Target, a PLAT domain-containing protein from Trifolieae: MFQIDETRLTGGSCNYLITIKTSCSSPPHTTDEIGLLIGDANGFELYVQRLDGPDSETFKQCSTISFEILGPCVGKICQLYLFRNGTDGWRPETVTVHYNEYPPVTFNYDIFIPQGVSSGFNYCDNKN

Starting binder, a 112-residue nanobody: EVQLVESGGGLVQAGGSLRLSCVASGISDDLELLAWYRQPPGNERDWVATIFGELTFYADSVKGRFTVSRDNAKNTLYLQMNSLEPEDTATYYCWDAIRDIWGQGTLVTVSS

Predicted starting complex, target first:
Amino acid sequence: MFQIDETRLTGGSCNYLITIKTSCSSPPHTTDEIGLLIGDANGFELYVQRLDGPDSETFKQCSTISFEILGPCVGKICQLYLFRNGTDGWRPETVTVHYNEYPPVTFNYDIFIPQGVSSGFNYCDNKN
Amino acid sequence: EVQLVESGGGLVQAGGSLRLSCVASGISDDLELLAWYRQPPGNERDWVATIFGELTFYADSVKGRFTVSRDNAKNTLYLQMNSLEPEDTATYYCWDAIRDIWGQGTLVTVSS
Repeated sequence: MFQIDETRLTGGSCNYLITIKTSCSSPPHTTDEIGLLIGDANGFELYVQRLDGPDSETFKQCSTISFEILGPCVGKICQLYLFRNGTDGWRPETVTVHYNEYPPVTFNYDIFIPQGVSSGFNYCDNKN
Repeated sequence: EVQLVESGGGLVQAGGSLRLSCVASGISDDLELLAWYRQPPGNERDWVATIFGELTFYADSVKGRFTVSRDNAKNTLYLQMNSLEPEDTATYYCWDAIRDIWGQGTLVTVSS
């Protein structure tokens, strides 16, 4: 079970299915801390400091893995940020989130995640 | 290599039921993350339901009427559609989200 850090809550708990594809151009494996933040247009957020344990096989090159996360309920997801801390490196290709009755949302990364900064997308405006 | 084939579509009166099947072939691993989408005539493809292990997600428009399930021994994904409405008329597709593979679709027509 992933540890859930303090977030803004809408009440109760909700299931998130987060599927991450690691690029074939990524380092073969990583033990780096990989975290994410998911948010809606009202400032409610799900924050996961570390998606996996220290197992270097979780984000293996050319792999797809899914995480079931129980966390605070938010509205329609329109932003997602990844962050990485460590020396191994990591290049995600896509992150897809299944949540509630909303259509799944896919974030197309295909970039090397810089250490110590959040990398992601915010399209919470109404002009999608 | 991996192929998905939908079946079970057809013409049904409003209020009726249909069960769609999606059979996977050419696969050596378990199907883990599967979804149903539908494309109404002249419209974009819309998400219907997703299944991952025991976890299911449904679009608001079908919640309570549709049930997604799977039989891993047969590599088959099912969509049980009850209380069908004319607005459910569409070509229904299954999708393997891990492999990003789509089936060819099966047409469902709901008449009033």

The site comprises target strand residues N15, Y16, L17, T19, T64, S66, E68 and H98, and the loop from Y99 to P104. The binder meets it through L33 in CDR1, T50, F52, L55 and F57 in CDR2, I98 in CDR3, and framework residues W47 and D60. Numbering is sequential along each chain, not by an antibody scheme.

Every structure and binding outcome here is computed, not measured. All mutations are in the binder, and each mutant is built on and compared with the reference, the best design so far.

## Mutant 1

The mutations are T to W at position 50 and I to P at position 98. T50 hydrogen-bonds to target H98, and I98 rests on target T64. Under these changes, the interface is predicted to become much weaker. No reliable pose emerges. Tryptophan removes the bonding hydroxyl, and proline may distort CDR3.

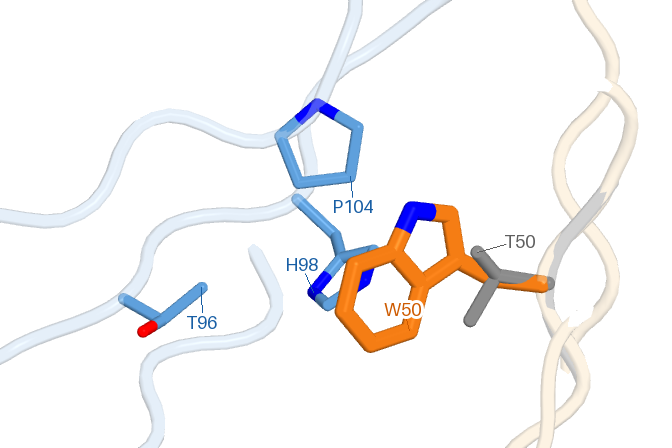
T to W at position 50 is overlaid on the reference pose, with the old side chain gray, the new one orange, and target T96, H98 and P104 blue. Throughout, dashed lines are the polar contacts of just the one model drawn; the text goes by what most predictions agree on, which may be fewer bonds.

## Mutant 2

This mutant combines L to I at position 33, F to D at 57 and I to V at 98. L33 and F57 both touch target L17 and H98, and I98 touches target T64. Evaluated computationally, the combination hurts binding badly. Its placement is uncertain, but burying a charge against target L17 is plausibly costly.

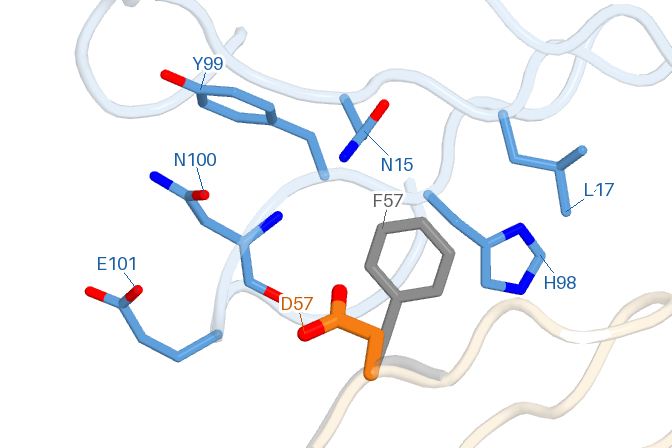
F to D at position 57 is overlaid on the reference pose near target L17, H98 and Y99.

## Mutant 3

L to V at position 33 and F to M at 57 alter two side chains covering target L17 and H98. They may render the binder less potent, according to the prediction. No dependable pose results. Both replacements are nonpolar, suggesting that shape matters alongside hydrophobicity.

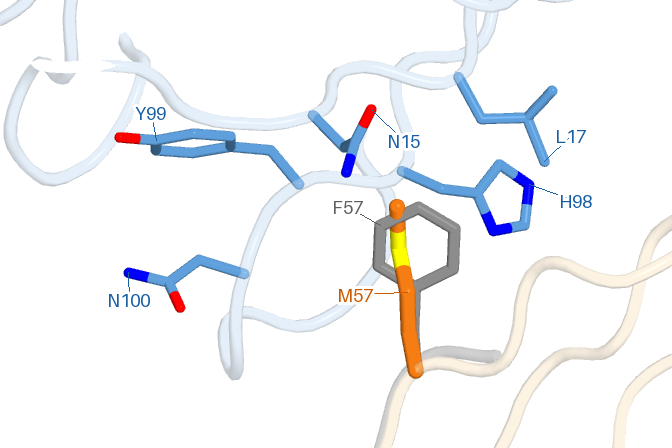
F to M at position 57 appears with target L17, H98 and Y99.

## Mutant 4

F to I at position 52 accompanies L to H at 55. F52 lies against target L17, S66 and E68, and L55 against target N15 and E68. Carrying both mutations, the binder is severely impaired in predicted binding. The new contacts are unresolved; branching at 52 or polarity at 55 could be responsible.

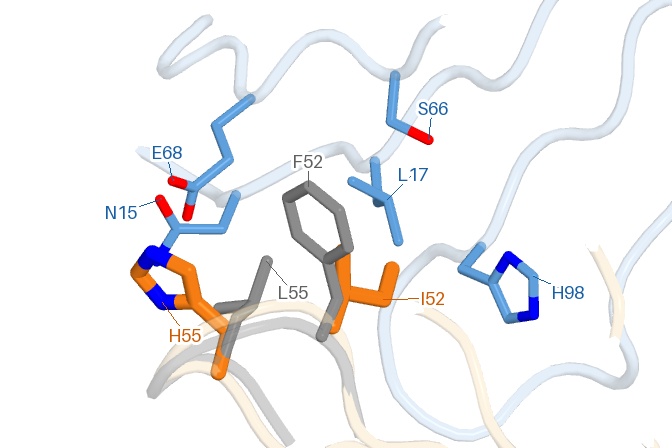
F to I at position 52 and L to H at 55 are overlaid on the reference pose near target N15, L17 and E68.

## Mutant 5

T to H at position 50 and F to N at 57 replace two neighbours of target H98. Following these mutations, the modelled complex is far less stable. It has no settled geometry, possibly because a hydroxyl and a large nonpolar surface disappear together.

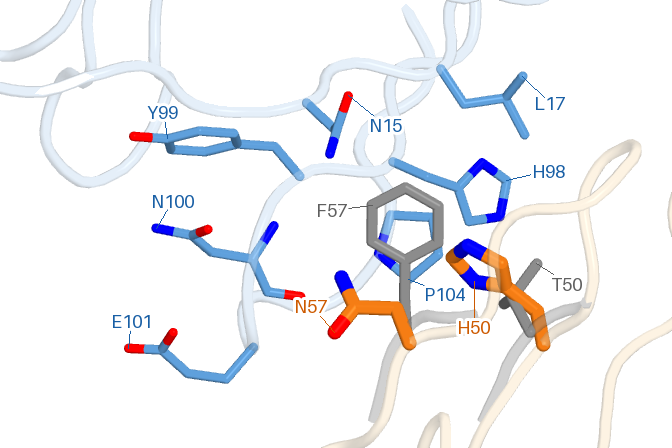
T to H at position 50 and F to N at 57 are overlaid on the reference pose near target L17, H98 and Y99.

## Mutant 6

The mutations are F to L at position 57, which covers target L17, H98 and Y99, and I to T at 98, beside target T64. Under this pair, the interface is expected to weaken sharply. The pose is uncertain, though leucine may be a poor substitute for a flat ring.

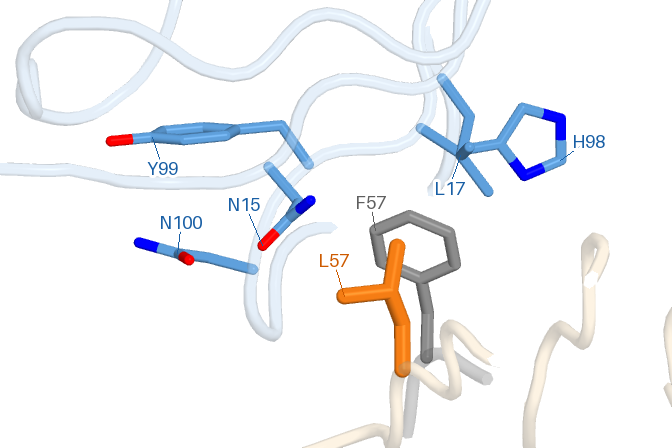
F to L at position 57 appears with target L17, H98 and Y99.

## Mutant 7

L to H at position 33 and F to L at 57 change contacts with target L17 and H98, while I to R at 98 changes one with target T64. In the computed evaluation, the trio greatly hurts binding. No clear arrangement emerges, and the shared loss of F57 with mutant 6 leaves the polar replacements hard to judge.

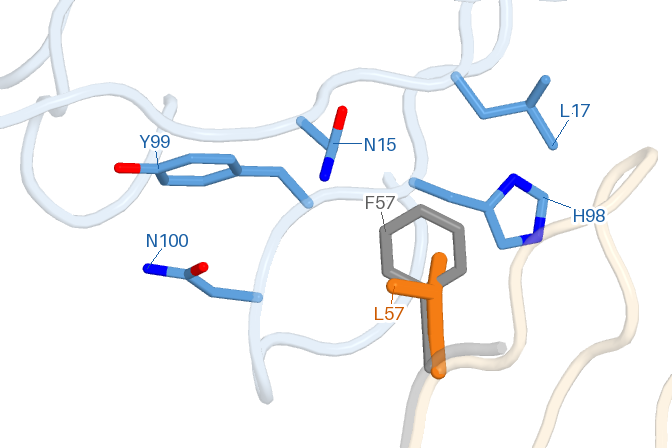
F to L at position 57 is overlaid on the reference pose near target L17, H98 and Y99.

## Mutant 8

Y to W at position 58 in CDR2 joins I to V at 98. Y58 grazes target N100 and E101, and I98 touches target T64. The prediction is that these mutations may render the binder more potent, and this mutant becomes the reference.

W58 and V98 keep their predecessors' contacts, while binder F57 now reaches target N15. A small shift in seating may explain the gain, but neither mutation is isolated.

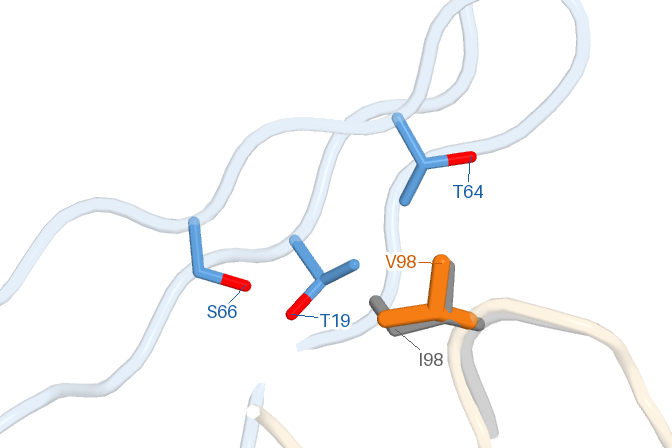
I to V at position 98 appears with target T19, T64 and S66.

## Mutant 9

The mutations are L to V at position 33, currently against target L17 and T19, and L to I at 55, against target N15 and E68. Carrying them, the binder is impaired in modelled binding. I55 retains both partners, whereas V33 loses target T19, so the shorter reach of valine is a likely contributor.

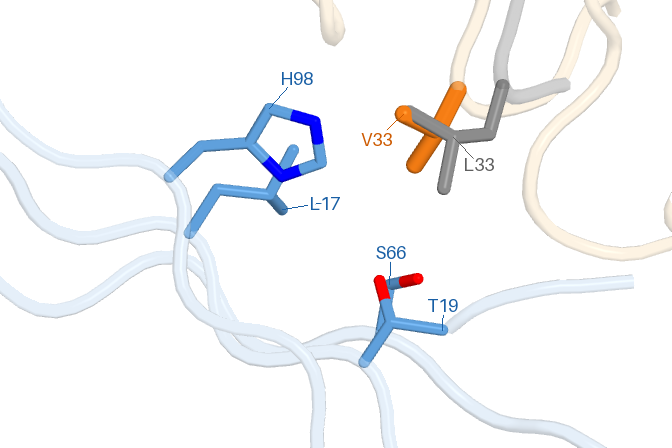
L to V at position 33 appears with target L17 and T19.

## Mutant 10

This mutant has F to G at position 52, A to T at 59 and V to T at 98. F52 contacts target L17 and S66, A59 in CDR2 skims target E101, and V98 meets target T64. Following these changes, the complex is predicted to be less stable.

Both threonines preserve the earlier contacts, but G52 only brushes the target. Binder E32 gains contact with target M1, and the binder's E54 backbone hydrogen-bonds to target E68. These additions apparently do not offset the packing lost at 52.

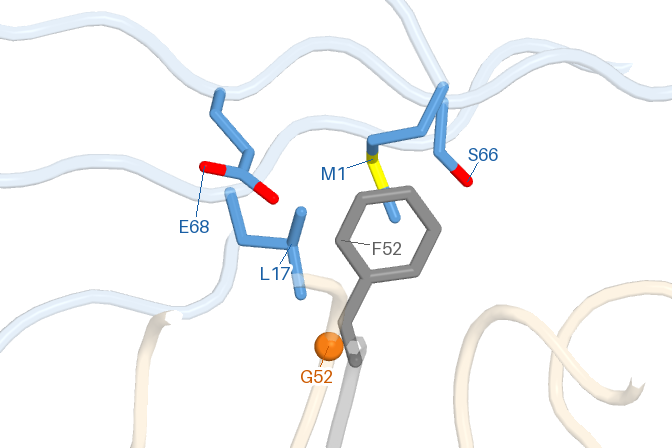
F to G at position 52 appears with target M1, L17, S66 and E68.

## Mutant 11

T to I at position 50 and V to Y at 98 replace the partners of target H98 and T64, respectively. Under these mutations, the computed interface becomes far weaker. The binder cannot be placed reliably. Isoleucine cannot supply a side-chain hydrogen bond, and tyrosine may be too bulky.

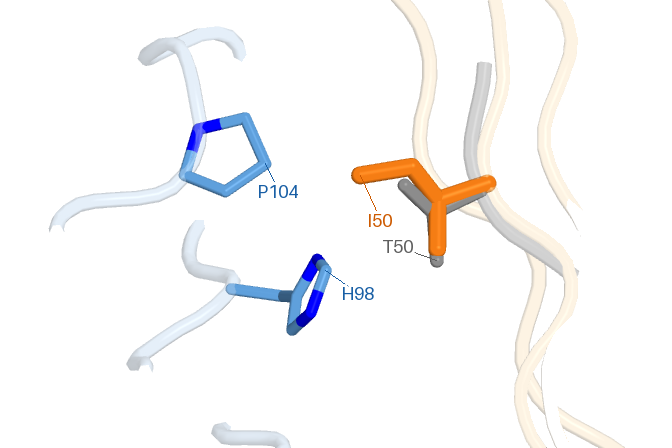
T to I at position 50 is overlaid on the reference pose near target H98 and P104.

## Mutant 12

CDR2 receives T to S at position 50, F to Q at 52 and L to R at 55. The old residues touch target H98, target L17 and S66, and target N15 and E68, respectively. Assessed by prediction, the set hurts binding severely. No trustworthy pose is available, but serine keeps a hydroxyl, so reduced nonpolar packing is a possible cause.

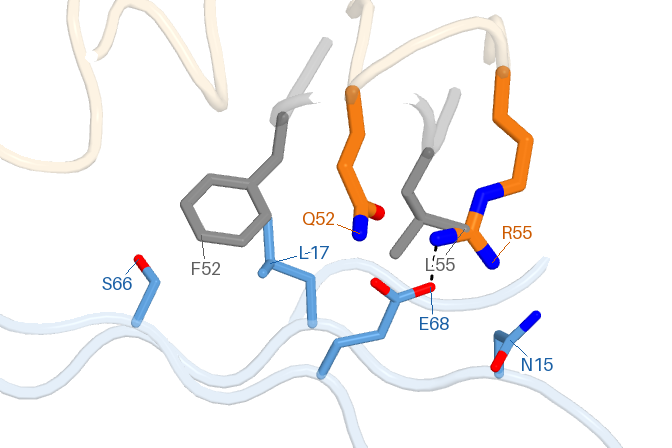
F to Q at position 52 and L to R at 55 appear with target N15, L17, S66 and E68.

## Mutant 13

F to S at position 52 and G to R at 53 come with a reversion, W to Y at 58. F52 rests on target L17 and S66, G53 has no consistent partner, and W58 grazes target N100 and E101. Together the mutations are expected to render the binder much more potent, and all are carried into the new reference.

S52 still touches target L17 and hydrogen-bonds to target E68, as do the backbones of binder R53 and E54. Binder W47 exchanges target E101 for target H98, V98 leaves target T64, and Y58 remains peripheral. Serine probably lets the loop close around the carboxylate while adding a hydroxyl that glycine lacks. R53 bonds through its backbone, so a benefit from its charge is not established.

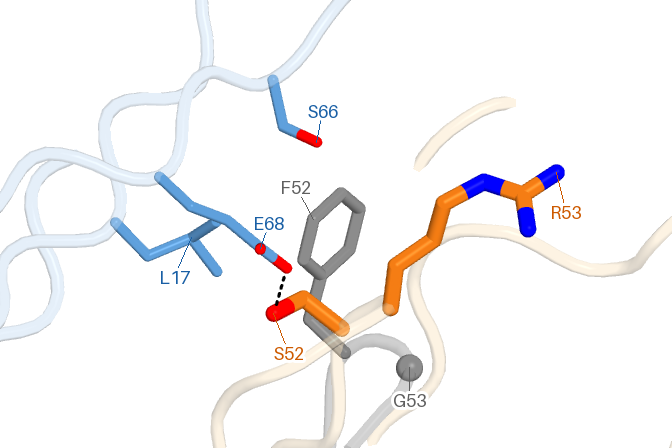
F to S at position 52 and G to R at 53 appear with target L17, S66 and E68.

## Mutant 14

S to I at position 52 and E to V at 54 replace two residues hydrogen-bonded to target E68. Carrying this pair, the binder is strongly impaired in predicted binding. Its pose is undetermined; the hydroxyl is gone, and two branched side chains may distort the loop.

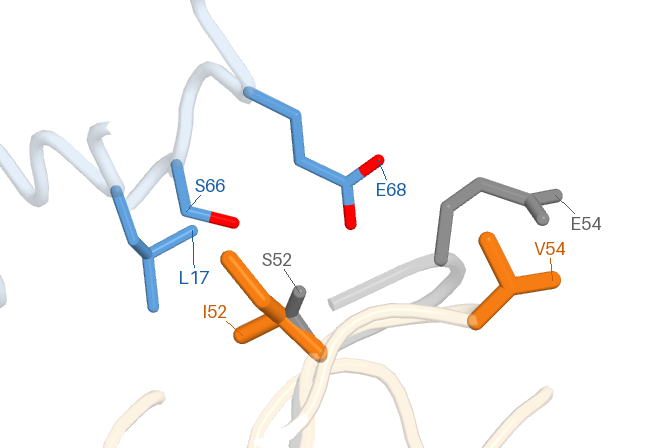
S to I at position 52 and E to V at 54 are overlaid on the reference pose near target L17, S66 and E68.

## Mutant 15

S to D at position 52 accompanies F to L at 57. S52 bonds to target E68, and F57 now spans target N15, Y16, L17, H98 and Y99. Following these mutations, the modelled complex is much less stable. Contacts cannot be assigned, but aspartate would likely repel target E68, compounding the loss of the ring.

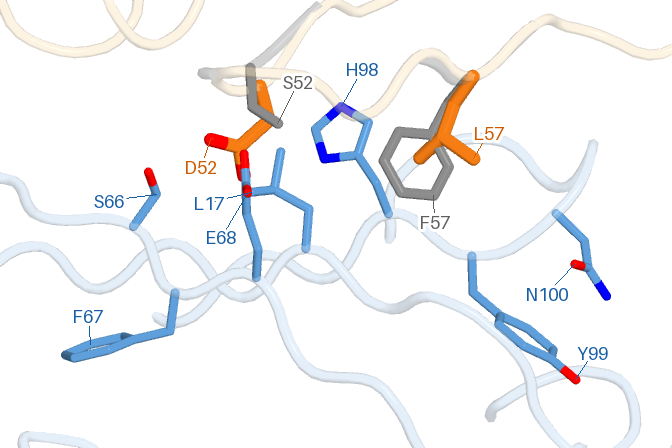
S to D at position 52 and F to L at 57 are overlaid on the reference pose near target L17, E68 and H98.

## Mutant 16

S to Y at position 52, beside target E68, is paired with F to L at 57, over target L17 and H98. Under this combination, the interface is predicted to weaken greatly. No convincing pose forms. Tyrosine probably holds its hydroxyl too far out to replace serine, although L57 could also account for the decline.

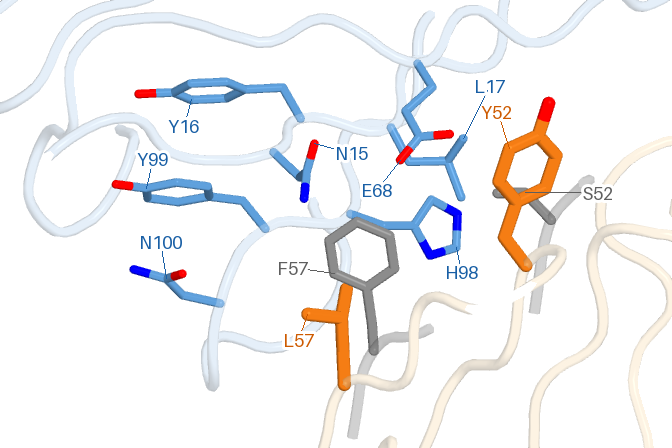
S to Y at position 52 and F to L at 57 appear with target L17, E68 and H98.

## Mutant 17

The mutations are E to N at position 54 and L to K at 55. Both old residues lie against target E68, and L55 also meets target N15. Evaluated in the model, they hurt binding substantially. The geometry is uncertain, but a more positive loop apparently cannot replace close packing, even beside an acidic residue.

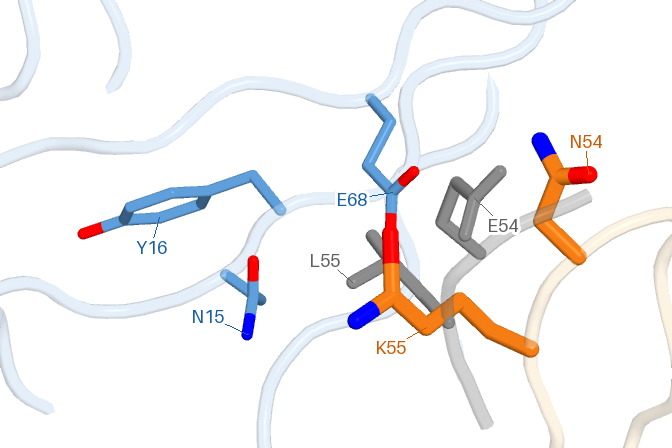
E to N at position 54 and L to K at 55 appear with target N15, Y16 and E68.

## Mutant 18

This mutant combines F to M at position 57, Y to M at 58 and A to V at 97 in CDR3. F57 covers the patch around target L17, Y58 skims target N100 and E101, and A97 skims target T64. The changes may render the binder less potent, as modelled.

M57 loses target N15 and Y16, while M58 stays marginal. Binder S52 loses its bond to target E68, and W47 shifts from target H98 to E101. V97 takes over target T19 from binder L33, L55 reaches target L17, and V98 regains target T64. The lost ring contacts and hydrogen bond probably outweigh these gains.

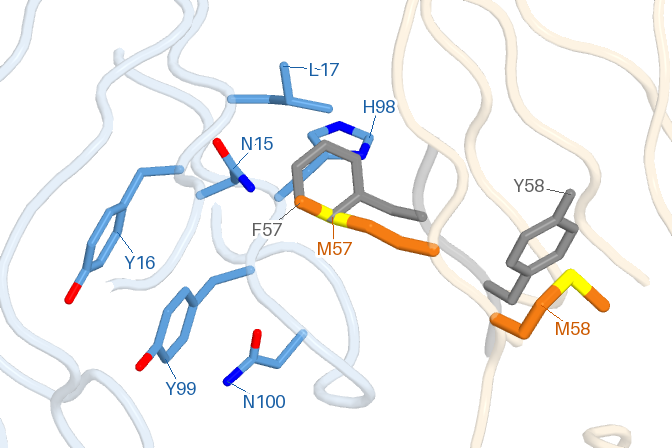
F to M at position 57 and Y to M at 58 appear with target N15, Y16, L17 and H98.

## Mutant 19

L to M at position 34 in CDR1 joins A to I at 97. L34 has no persistent target contact, and A97 lightly touches target T64. Carrying both, the binder is improved in predicted binding and becomes the reference. M34 likewise lacks a steady partner, and I97 only brushes target T19 and T64, so the contacts do not explain the gain.

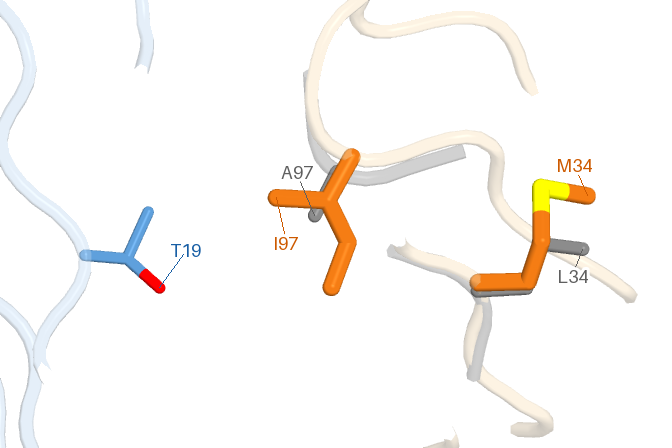
L to M at position 34 and A to I at 97 appear with target T19.

## The resulting design

Mutant 19 is the best design overall, with a confidently modelled interface and far better predicted binding than the start. It carries L to M at position 34, F to S at 52, G to R at 53, A to I at 97 and I to V at 98.

Final sequence: EVQLVESGGGLVQAGGSLRLSCVASGISDDLELMAWYRQPPGNERDWVATISRELTFYADSVKGRFTVSRDNAKNTLYLQMNSLEPEDTATYYCWDIVRDIWGQGTLVTVSS

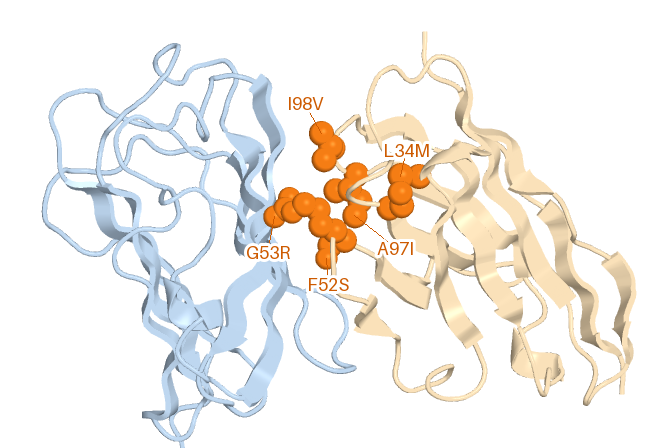
The final complex shows the target in pale blue and the binder in pale orange, with side chains that differ from the start as orange spheres.

The predictions favor an interface carried by CDR2. Position 52 does best with a small hydrogen-bond donor, serine, which joins the backbones of R53 and E54 around target E68. The favored neighbours are threonine at 50, bonded to target H98, leucine at 55, against target N15 and E68, and an aromatic phenylalanine at 57, across target N15, Y16, L17, H98 and Y99. Framework W47 and D60 contact the target loop but are untested. The retained M34, I97 and V98 have no clear contact role.

The predictions disfavor replacing binder T50, L55 or F57, shortening L33, or putting glycine, an acidic residue or a bulky one at 52. Because every mutant combines mutations, these preferences are inferred from recurring patterns rather than isolated effects.